# Substitutions in a nanobody against U6 snRNA phosphodiesterase

The target is U6 snRNA phosphodiesterase from Mytilus.

Target sequence: MSLLVEYSDSESDVDSESEQAACPKKMKFAEKTDKHPDPKRQQLPLPDSIVKLYDKEEKHEDDSSKHGGRIRTFSHEKGNWATLVFIPYEADNHLTDMVEELLLCLRPLEFNMMEEFHMSLSRTVTIRHHWIQSLIDSLQSKISTLSSFPCEMSKLKFYVNDEKTRSFLALEVASISKTLSKYVQVVDTCFKEFKLQTYYKNPSFHISLAWCVGDVISKISKEKTEELEKIWNTTCEESPELKYFYARKVNCKTGNRVFSFDVTDT

Starting nanobody, numbered sequentially: QVQLVESGGALVQPGGSLRLSCAASGFTFPIIVIRWYRQAPGKEREWVAGMYPAENATSYEDSVKGRFTISRDDARNTVYLQMNSLKPEDTAVYYCNVMSEGLYWGQGTQVTVSS

Predicted structure:
Amino acid sequence: MSLLVEYSDSESDVDSESEQAACPKKMKFAEKTDKHPDPKRQQLPLPDSIVKLYDKEEKHEDDSSKHGGRIRTFSHEKGNWATLVFIPYEADNHLTDMVEELLLCLRPLEFNMMEEFHMSLSRTVTIRHHWIQSLIDSLQSKISTLSSFPCEMSKLKFYVNDEKTRSFLALEVASISKTLSKYVQVVDTCFKEFKLQTYYKNPSFHISLAWCVGDVISKISKEKTEELEKIWNTTCEESPELKYFYARKVNCKTGNRVFSFDVTDT
Amino acid sequence: QVQLVESGGALVQPGGSLRLSCAASGFTFPIIVIRWYRQAPGKEREWVAGMYPAENATSYEDSVKGRFTISRDDARNTVYLQMNSLKPEDTAVYYCNVMSEGLYWGQGTQVTVSS
């Protein structure tokens, strides 16, 4: 029970009617930038180094087998693009070896390692294609004022997405100084400009490690849960560096494209 | 104001030893994690060593394990990196990094290993 948590950043929150009815001409910056589309104005620069880095990862991530939970729980509407804002987590071999141990412990349940690790700062929402650049510009402007910060991973948790089509195993994450709340507030401010659904009021921050088809949480005994936590604790004893990481980037994935924004070092 | 000042960087011959210091001041929250990073010319900054809250919890990047030792003097609020058996590939600017209520970096100290 203590490891069960709803997947707060799942695609299950894709009630998208807010993106269309009230947005197009009442958004201040969208009206200024897109009222009379000028090709020169639509060439507003993204940092070239960030774009080049994530262009290659985006092509690699287009494999549907690697996007299991997100693709399988989300259907695209015409002209609508699935969009998520998150902090990327770059796992090393110590973490991925630990996840492999967790997967073996979970057999016969068929959990699959996440292809990308990340910590969500938003719900997955849908946005119209012609609004994407304006959202990215707003994100870039506001995120550039945020500072990098330390994060601590604490314990394993299970959750099920809202549609109950996927179960997840994750590590709970906290910031020491409420900095995660500031990041969410900035992202929420950007999302409100486009009348997109904002994050949960009492968010649970986590990095998903692995997923399984269906709602399998009731099939995981308390004894198994304790066995999994022992694997995590043993890993932390051997590699204490895994409990701590620095958030330095915010990414926005929309459809198959990933945009990356660096934050300020302090 | 929080301040981290590294010192002890020098030119040394291969096989030599050097001890870096990082003097910390101005912290009002506990120092939780201490790390050393290095950046060689034309390369990205890379993690070298860390000291963590659990008793005797230290970790090292593979290429320095057994040669480098991170330590701490709480009375002086100073962190050390003892570097032994230095190699030319250890040449870099070394940075102290502290996790407290936020992340803090020093200005760096240059280590050059050359014959």

Nothing here is measured: every structure and outcome is a computed prediction.

## Design 1

What follows from changing the binder's phenylalanine 29 to leucine and leucine 103 to serine? Phe29, in CDR1, makes no lasting target contact. Leu103, in CDR3, rests against target Phe149, Pro150 and Tyr246, with a backbone hydrogen bond to Thr266.

The calculation favors the pair, which becomes the baseline. The binder shifts, Leu29 stays out of contact, and Ser103 keeps only Tyr246 and the hydrogen bond. These contacts do not explain the gain, and neither substitution can take sole credit.

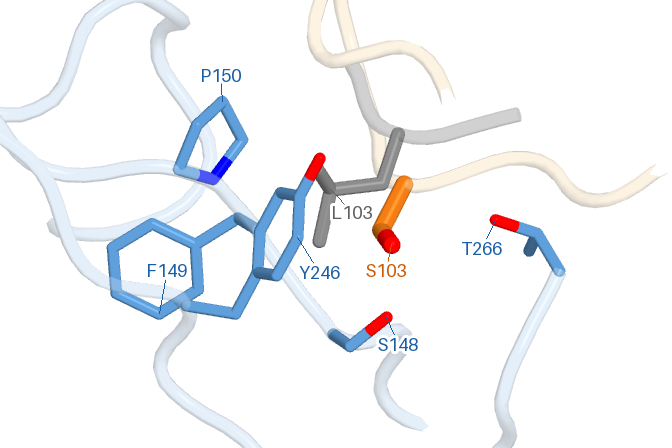
Leucine 103 to serine beside target Phe149, Pro150 and Tyr246, with the old side chain gray, the new one orange and target residues blue. Only one of the repeated predictions is pictured each time, with dashes for its possible hydrogen bonds; the description keeps to bonds found in a majority of the models.

## Design 2

Binder Ser103 touches target Tyr246 and bonds to Thr266. How does serine 103 to valine fare?

Predicted binding is much stronger, and valine joins the baseline. It keeps both contacts and adds target Ser148, Phe149 and Pro150, so a compact, nonpolar branch probably suits this patch. Elsewhere, binder Arg35 gains a hydrogen bond to the target's Glu241 backbone and binder Trp105 meets Tyr246, while binder Asn97 and Met99 lose target Tyr246 and Tyr244, respectively.

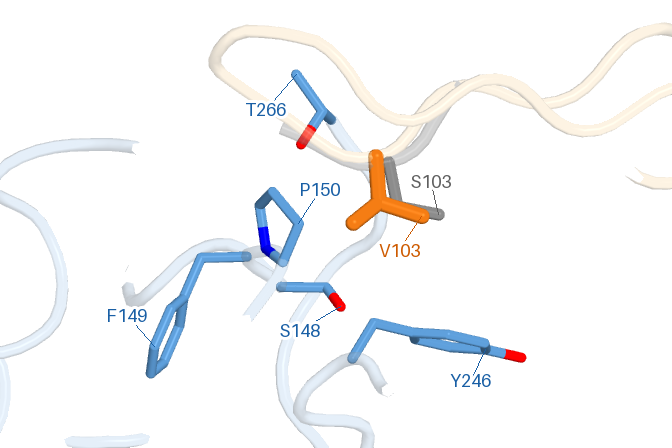
Serine 103 to valine among target Ser148, Phe149, Pro150 and Tyr246.

## Design 3

In CDR2, binder Tyr52 lies against target Pro240, Glu241 and Tyr244. What does tyrosine 52 to asparagine do?

It is strongly disfavored by the calculation, which finds no reliable placement for the binder. A short, polar amide probably cannot replace the broad surface of an aromatic ring.

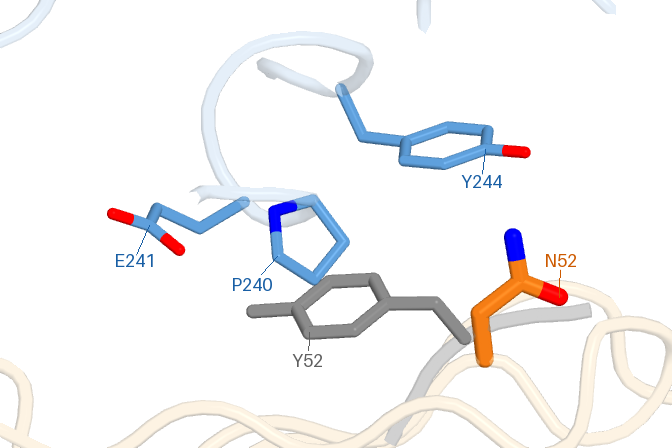
Tyrosine 52 to asparagine, overlaid on the earlier pose, with target Pro240, Glu241 and Tyr244.

## Design 4

Binder Gly102 grazes target Pro150, while Val103 nestles against target Ser148, Phe149, Pro150 and Tyr246. What comes of glycine 102 to leucine with valine 103 to serine?

Predicted binding is much weaker, and the pose is uncertain. Serine presumably surrenders valine's packing. Leucine may add crowding, since design 1 differs only in having Gly102 and does adopt a defined pose.

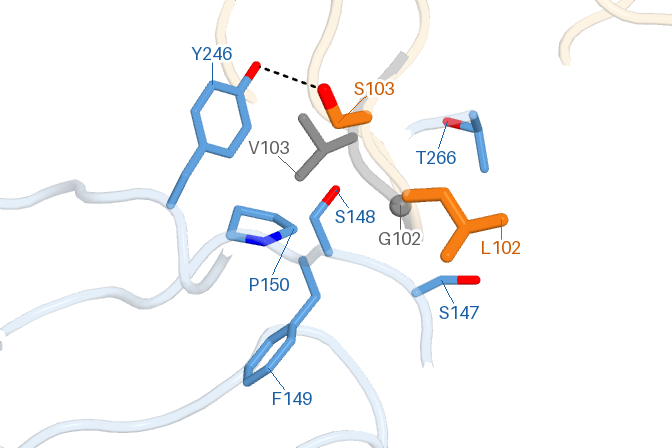
Glycine 102 to leucine and valine 103 to serine near target Ser148, Phe149, Pro150 and Tyr246.

## Design 5

With binder Val103 on that same patch, what is the effect of valine 103 to leucine alone?

The calculation heavily disfavors it and settles on no dependable pose. Both residues are nonpolar, so shape is the likely cause: leucine is longer and branches farther from the backbone. It does contact the patch in the starting design, which suggests a poor fit rather than an impossible one.

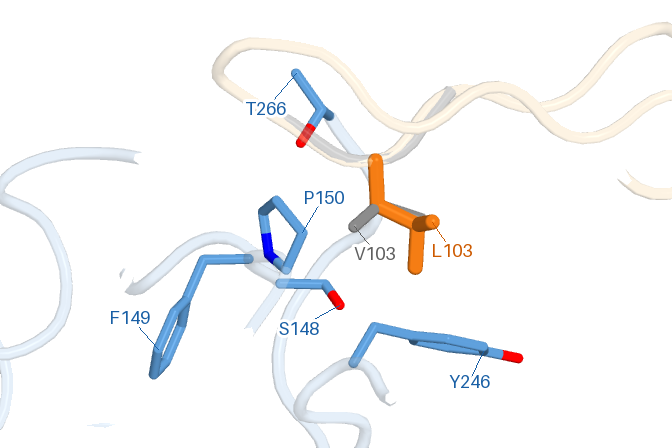
Valine 103 to leucine, overlaid on the earlier pose, with target Phe149, Pro150 and Tyr246.

## Design 6

Binder Tyr52 and Ser59 both touch target Pro240, and Ser59 hydrogen-bonds to target Glu241. What if tyrosine 52 to asparagine is paired with serine 59 to phenylalanine?

Predicted binding falls far below the baseline, leaving no trustworthy contacts. Phenylalanine cannot make serine's side-chain hydrogen bond, but Asn52 alone already causes a large drop, so the effect of Phe59 is unknown.

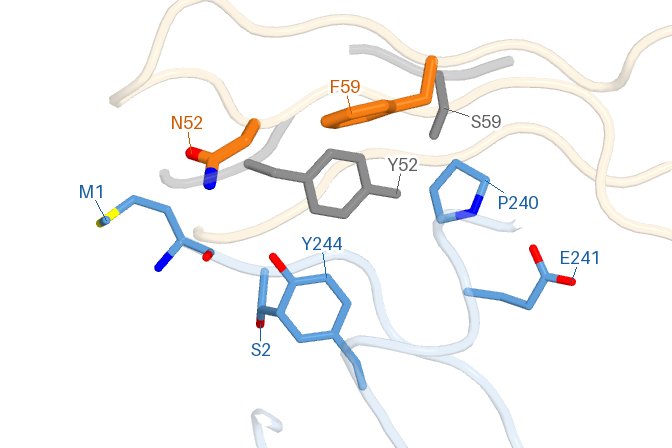
Tyrosine 52 to asparagine and serine 59 to phenylalanine near target Pro240, Glu241 and Tyr244.

## Design 7

How does tyrosine 52 to aspartate compare, where the binder's ring meets target Pro240, Glu241 and Tyr244?

The design is strongly disfavored by the calculation and cannot be placed with confidence. Losing the ring may be enough, though repulsion between aspartate and target Glu241 could contribute.

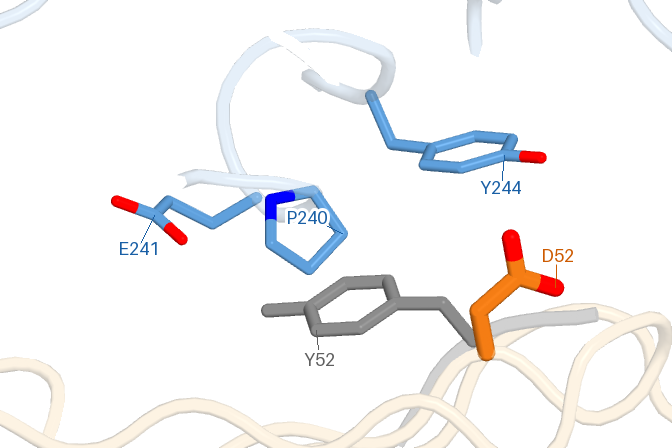
Tyrosine 52 to aspartate, overlaid on the earlier pose, with target Pro240, Glu241 and Tyr244.

## Design 8

Target Glu241 contacts both Tyr52 and Ser59 of the binder. What results from tyrosine 52 to arginine with serine 59 to threonine?

Much weaker predicted binding results, with no clear pose. Arginine could in principle pair with the glutamate, and threonine keeps a hydroxyl, but these apparently do not make up for the ring. Their separate effects are unresolved.

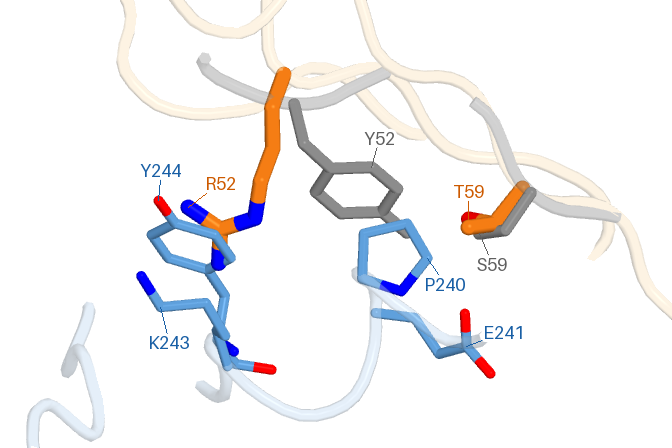
Tyrosine 52 to arginine and serine 59 to threonine, overlaid on the earlier pose, with target Pro240, Glu241 and Tyr244.

## Design 9

Binder Tyr52 has largely nonpolar neighbors in target Pro240 and Tyr244. What happens with tyrosine 52 to valine?

Predicted binding is far weaker, and the binder's position is unresolved. Nonpolar character alone seems insufficient. The simplest reading of all the replacements here is that the site prefers tyrosine's reach and flat face.

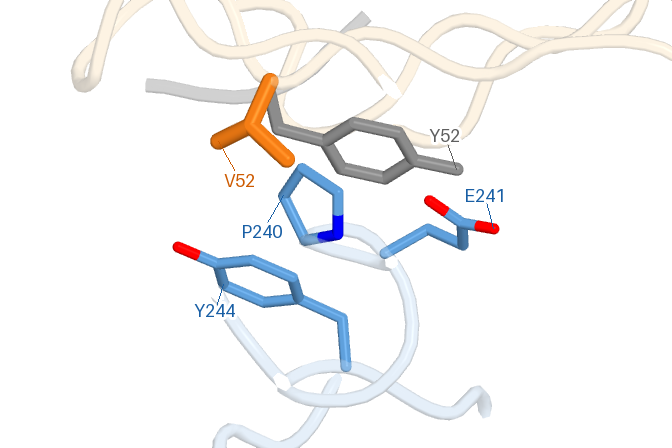
Tyrosine 52 to valine beside target Pro240, Glu241 and Tyr244.

## Design 10

In CDR1, binder Arg35 hydrogen-bonds to the backbone of target Glu241 and Tyr244. What does arginine 35 to threonine bring?

This substitution is favored by the calculation and enters the baseline. Thr35 has no persistent target contact, but the binder repositions and its Met99 gains target Phe245. Removing a long, charged side chain that is costly to bury may let the surrounding surfaces fit better, outweighing the lost bonds.

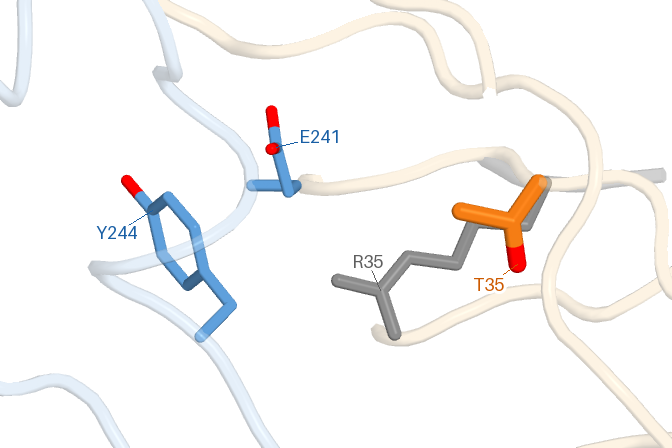
Arginine 35 to threonine with target Glu241 and Tyr244.

## Design 11

Binder Ile32, in CDR1, leans on target Ile176. Binder Val103 occupies its patch and shares a backbone-to-backbone hydrogen bond with target Thr266. How do isoleucine 32 to asparagine and valine 103 to phenylalanine fare together?

The calculation strongly disfavors them and yields no convincing pose. Asparagine may sacrifice a nonpolar contact and phenylalanine may be too bulky, but either could account for the loss.

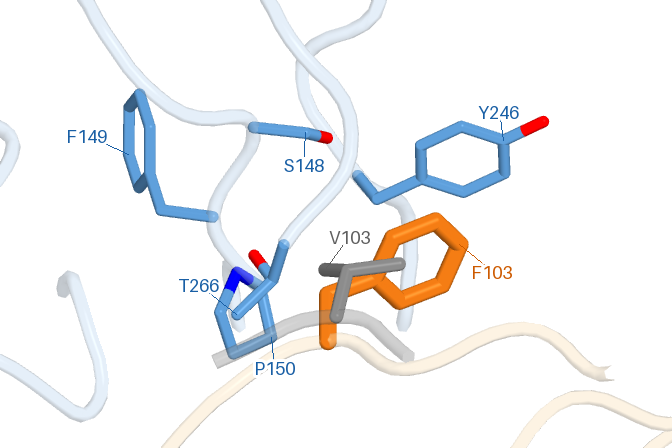
Valine 103 to phenylalanine, overlaid on the earlier pose, with target Phe149, Pro150 and Tyr246.

## Design 12

Binder Val103 contacts target Ser148, Phe149, Pro150, Tyr246 and Thr266. What about valine 103 to isoleucine?

Predicted binding is weaker, so valine stays. Ile103 touches the same residues and keeps a hydrogen bond to target Thr266, but the pose moves and the backbone-to-backbone bond disappears. Binder Met99 loses target Phe245, and binder Trp105 leaves target Tyr246, which binder Asn97 now touches and hydrogen-bonds to. The extra carbon probably nudges the loop out of its preferred position.

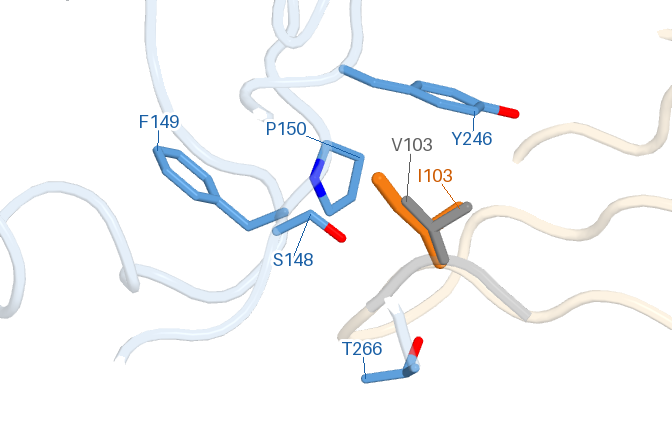
Valine 103 to isoleucine, with the old binder overlaid on the new pose, near target Pro150, Tyr246 and Thr266.

## Design 13

Binder Val33, in CDR1, sits against target Tyr244, while Ser59 touches target Pro240 and bonds to Glu241. What follows from valine 33 to isoleucine with serine 59 to threonine?

The pair is heavily disfavored by the calculation, with no reliable arrangement of the complex. Each substitution adds just one carbon, suggesting little spare room at one or both sites.

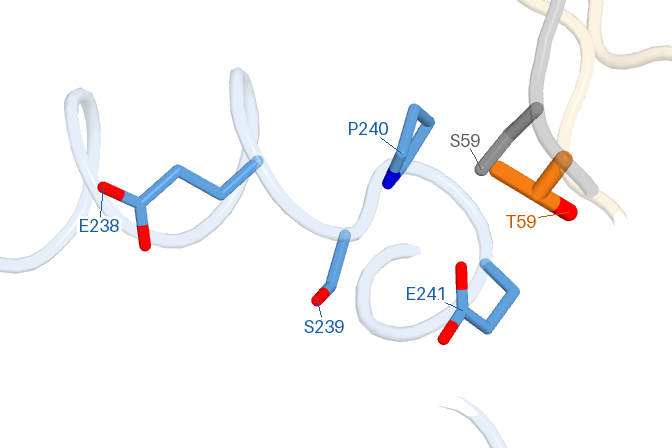
Serine 59 to threonine near target Glu238, Ser239, Pro240 and Glu241.

## Design 14

Binder Gly102 only brushes target Pro150 and Thr266. What is the effect of glycine 102 to alanine?

Predicted binding is essentially unchanged, and the baseline keeps glycine. Ala102 makes the same glancing contacts, while the pose shifts and binder Val103 loses its backbone-to-backbone bond with target Thr266. A methyl group seems tolerable here, and that bond alone is probably not decisive.

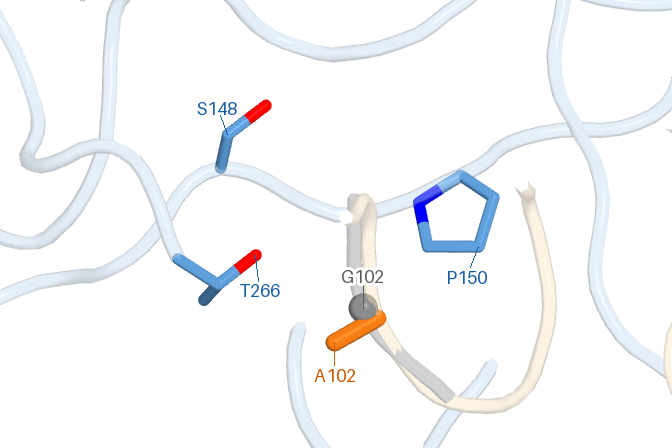
Glycine 102 to alanine, with the old binder overlaid on the new pose, near target Ser148, Pro150 and Thr266.

## What the target wants from a binder

Design 10 is the best overall, combining phenylalanine 29 to leucine, arginine 35 to threonine and leucine 103 to valine. Its predicted binding is much stronger than the starting nanobody's, and its interface is modeled with moderate confidence.

Final nanobody: QVQLVESGGALVQPGGSLRLSCAASGFTLPIIVITWYRQAPGKEREWVAGMYPAENATSYEDSVKGRFTISRDDARNTVYLQMNSLKPEDTAVYYCNVMSEGVYWGQGTQVTVSS

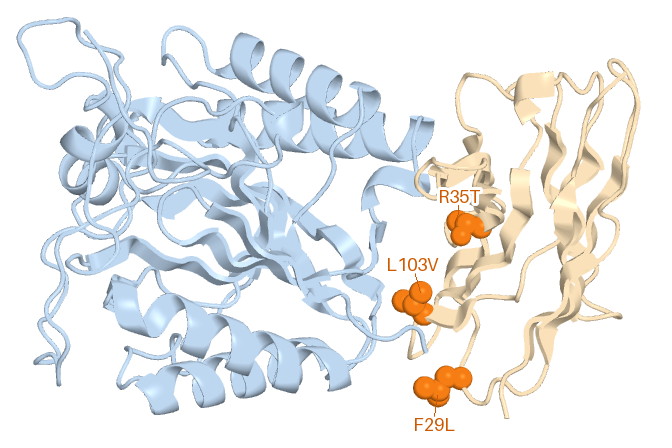
The final complex, with the target pale blue, the binder pale orange and side chains that differ from the start as orange spheres.

The predictions favor two anchors on the binder. One is a compact, nonpolar valine at 103, against target Ser148, Phe149, Pro150 and Tyr246, with its backbone bonded to Thr266. The other is the aromatic Tyr52, across target Pro240, Glu241 and Tyr244. They also favor a small, neutral threonine over arginine at 35, and accept glycine or alanine at 102.

Around these, binder Ile32, Val33 and Met99 supply nonpolar packing, and Ser59 offers a hydroxyl to target Glu241. Framework residues Tyr37, Trp47 and Trp105 add aromatic contacts, and binder Glu44 forms a salt bridge with target Arg248. None of these supporting positions is tested alone.

The calculations argue against replacing Tyr52 with a small or charged residue, and against either serine or side chains larger than valine at 103. Added bulk at 33 or 59, leucine at 102 and asparagine at 32 also warrant caution, though that evidence comes from paired substitutions.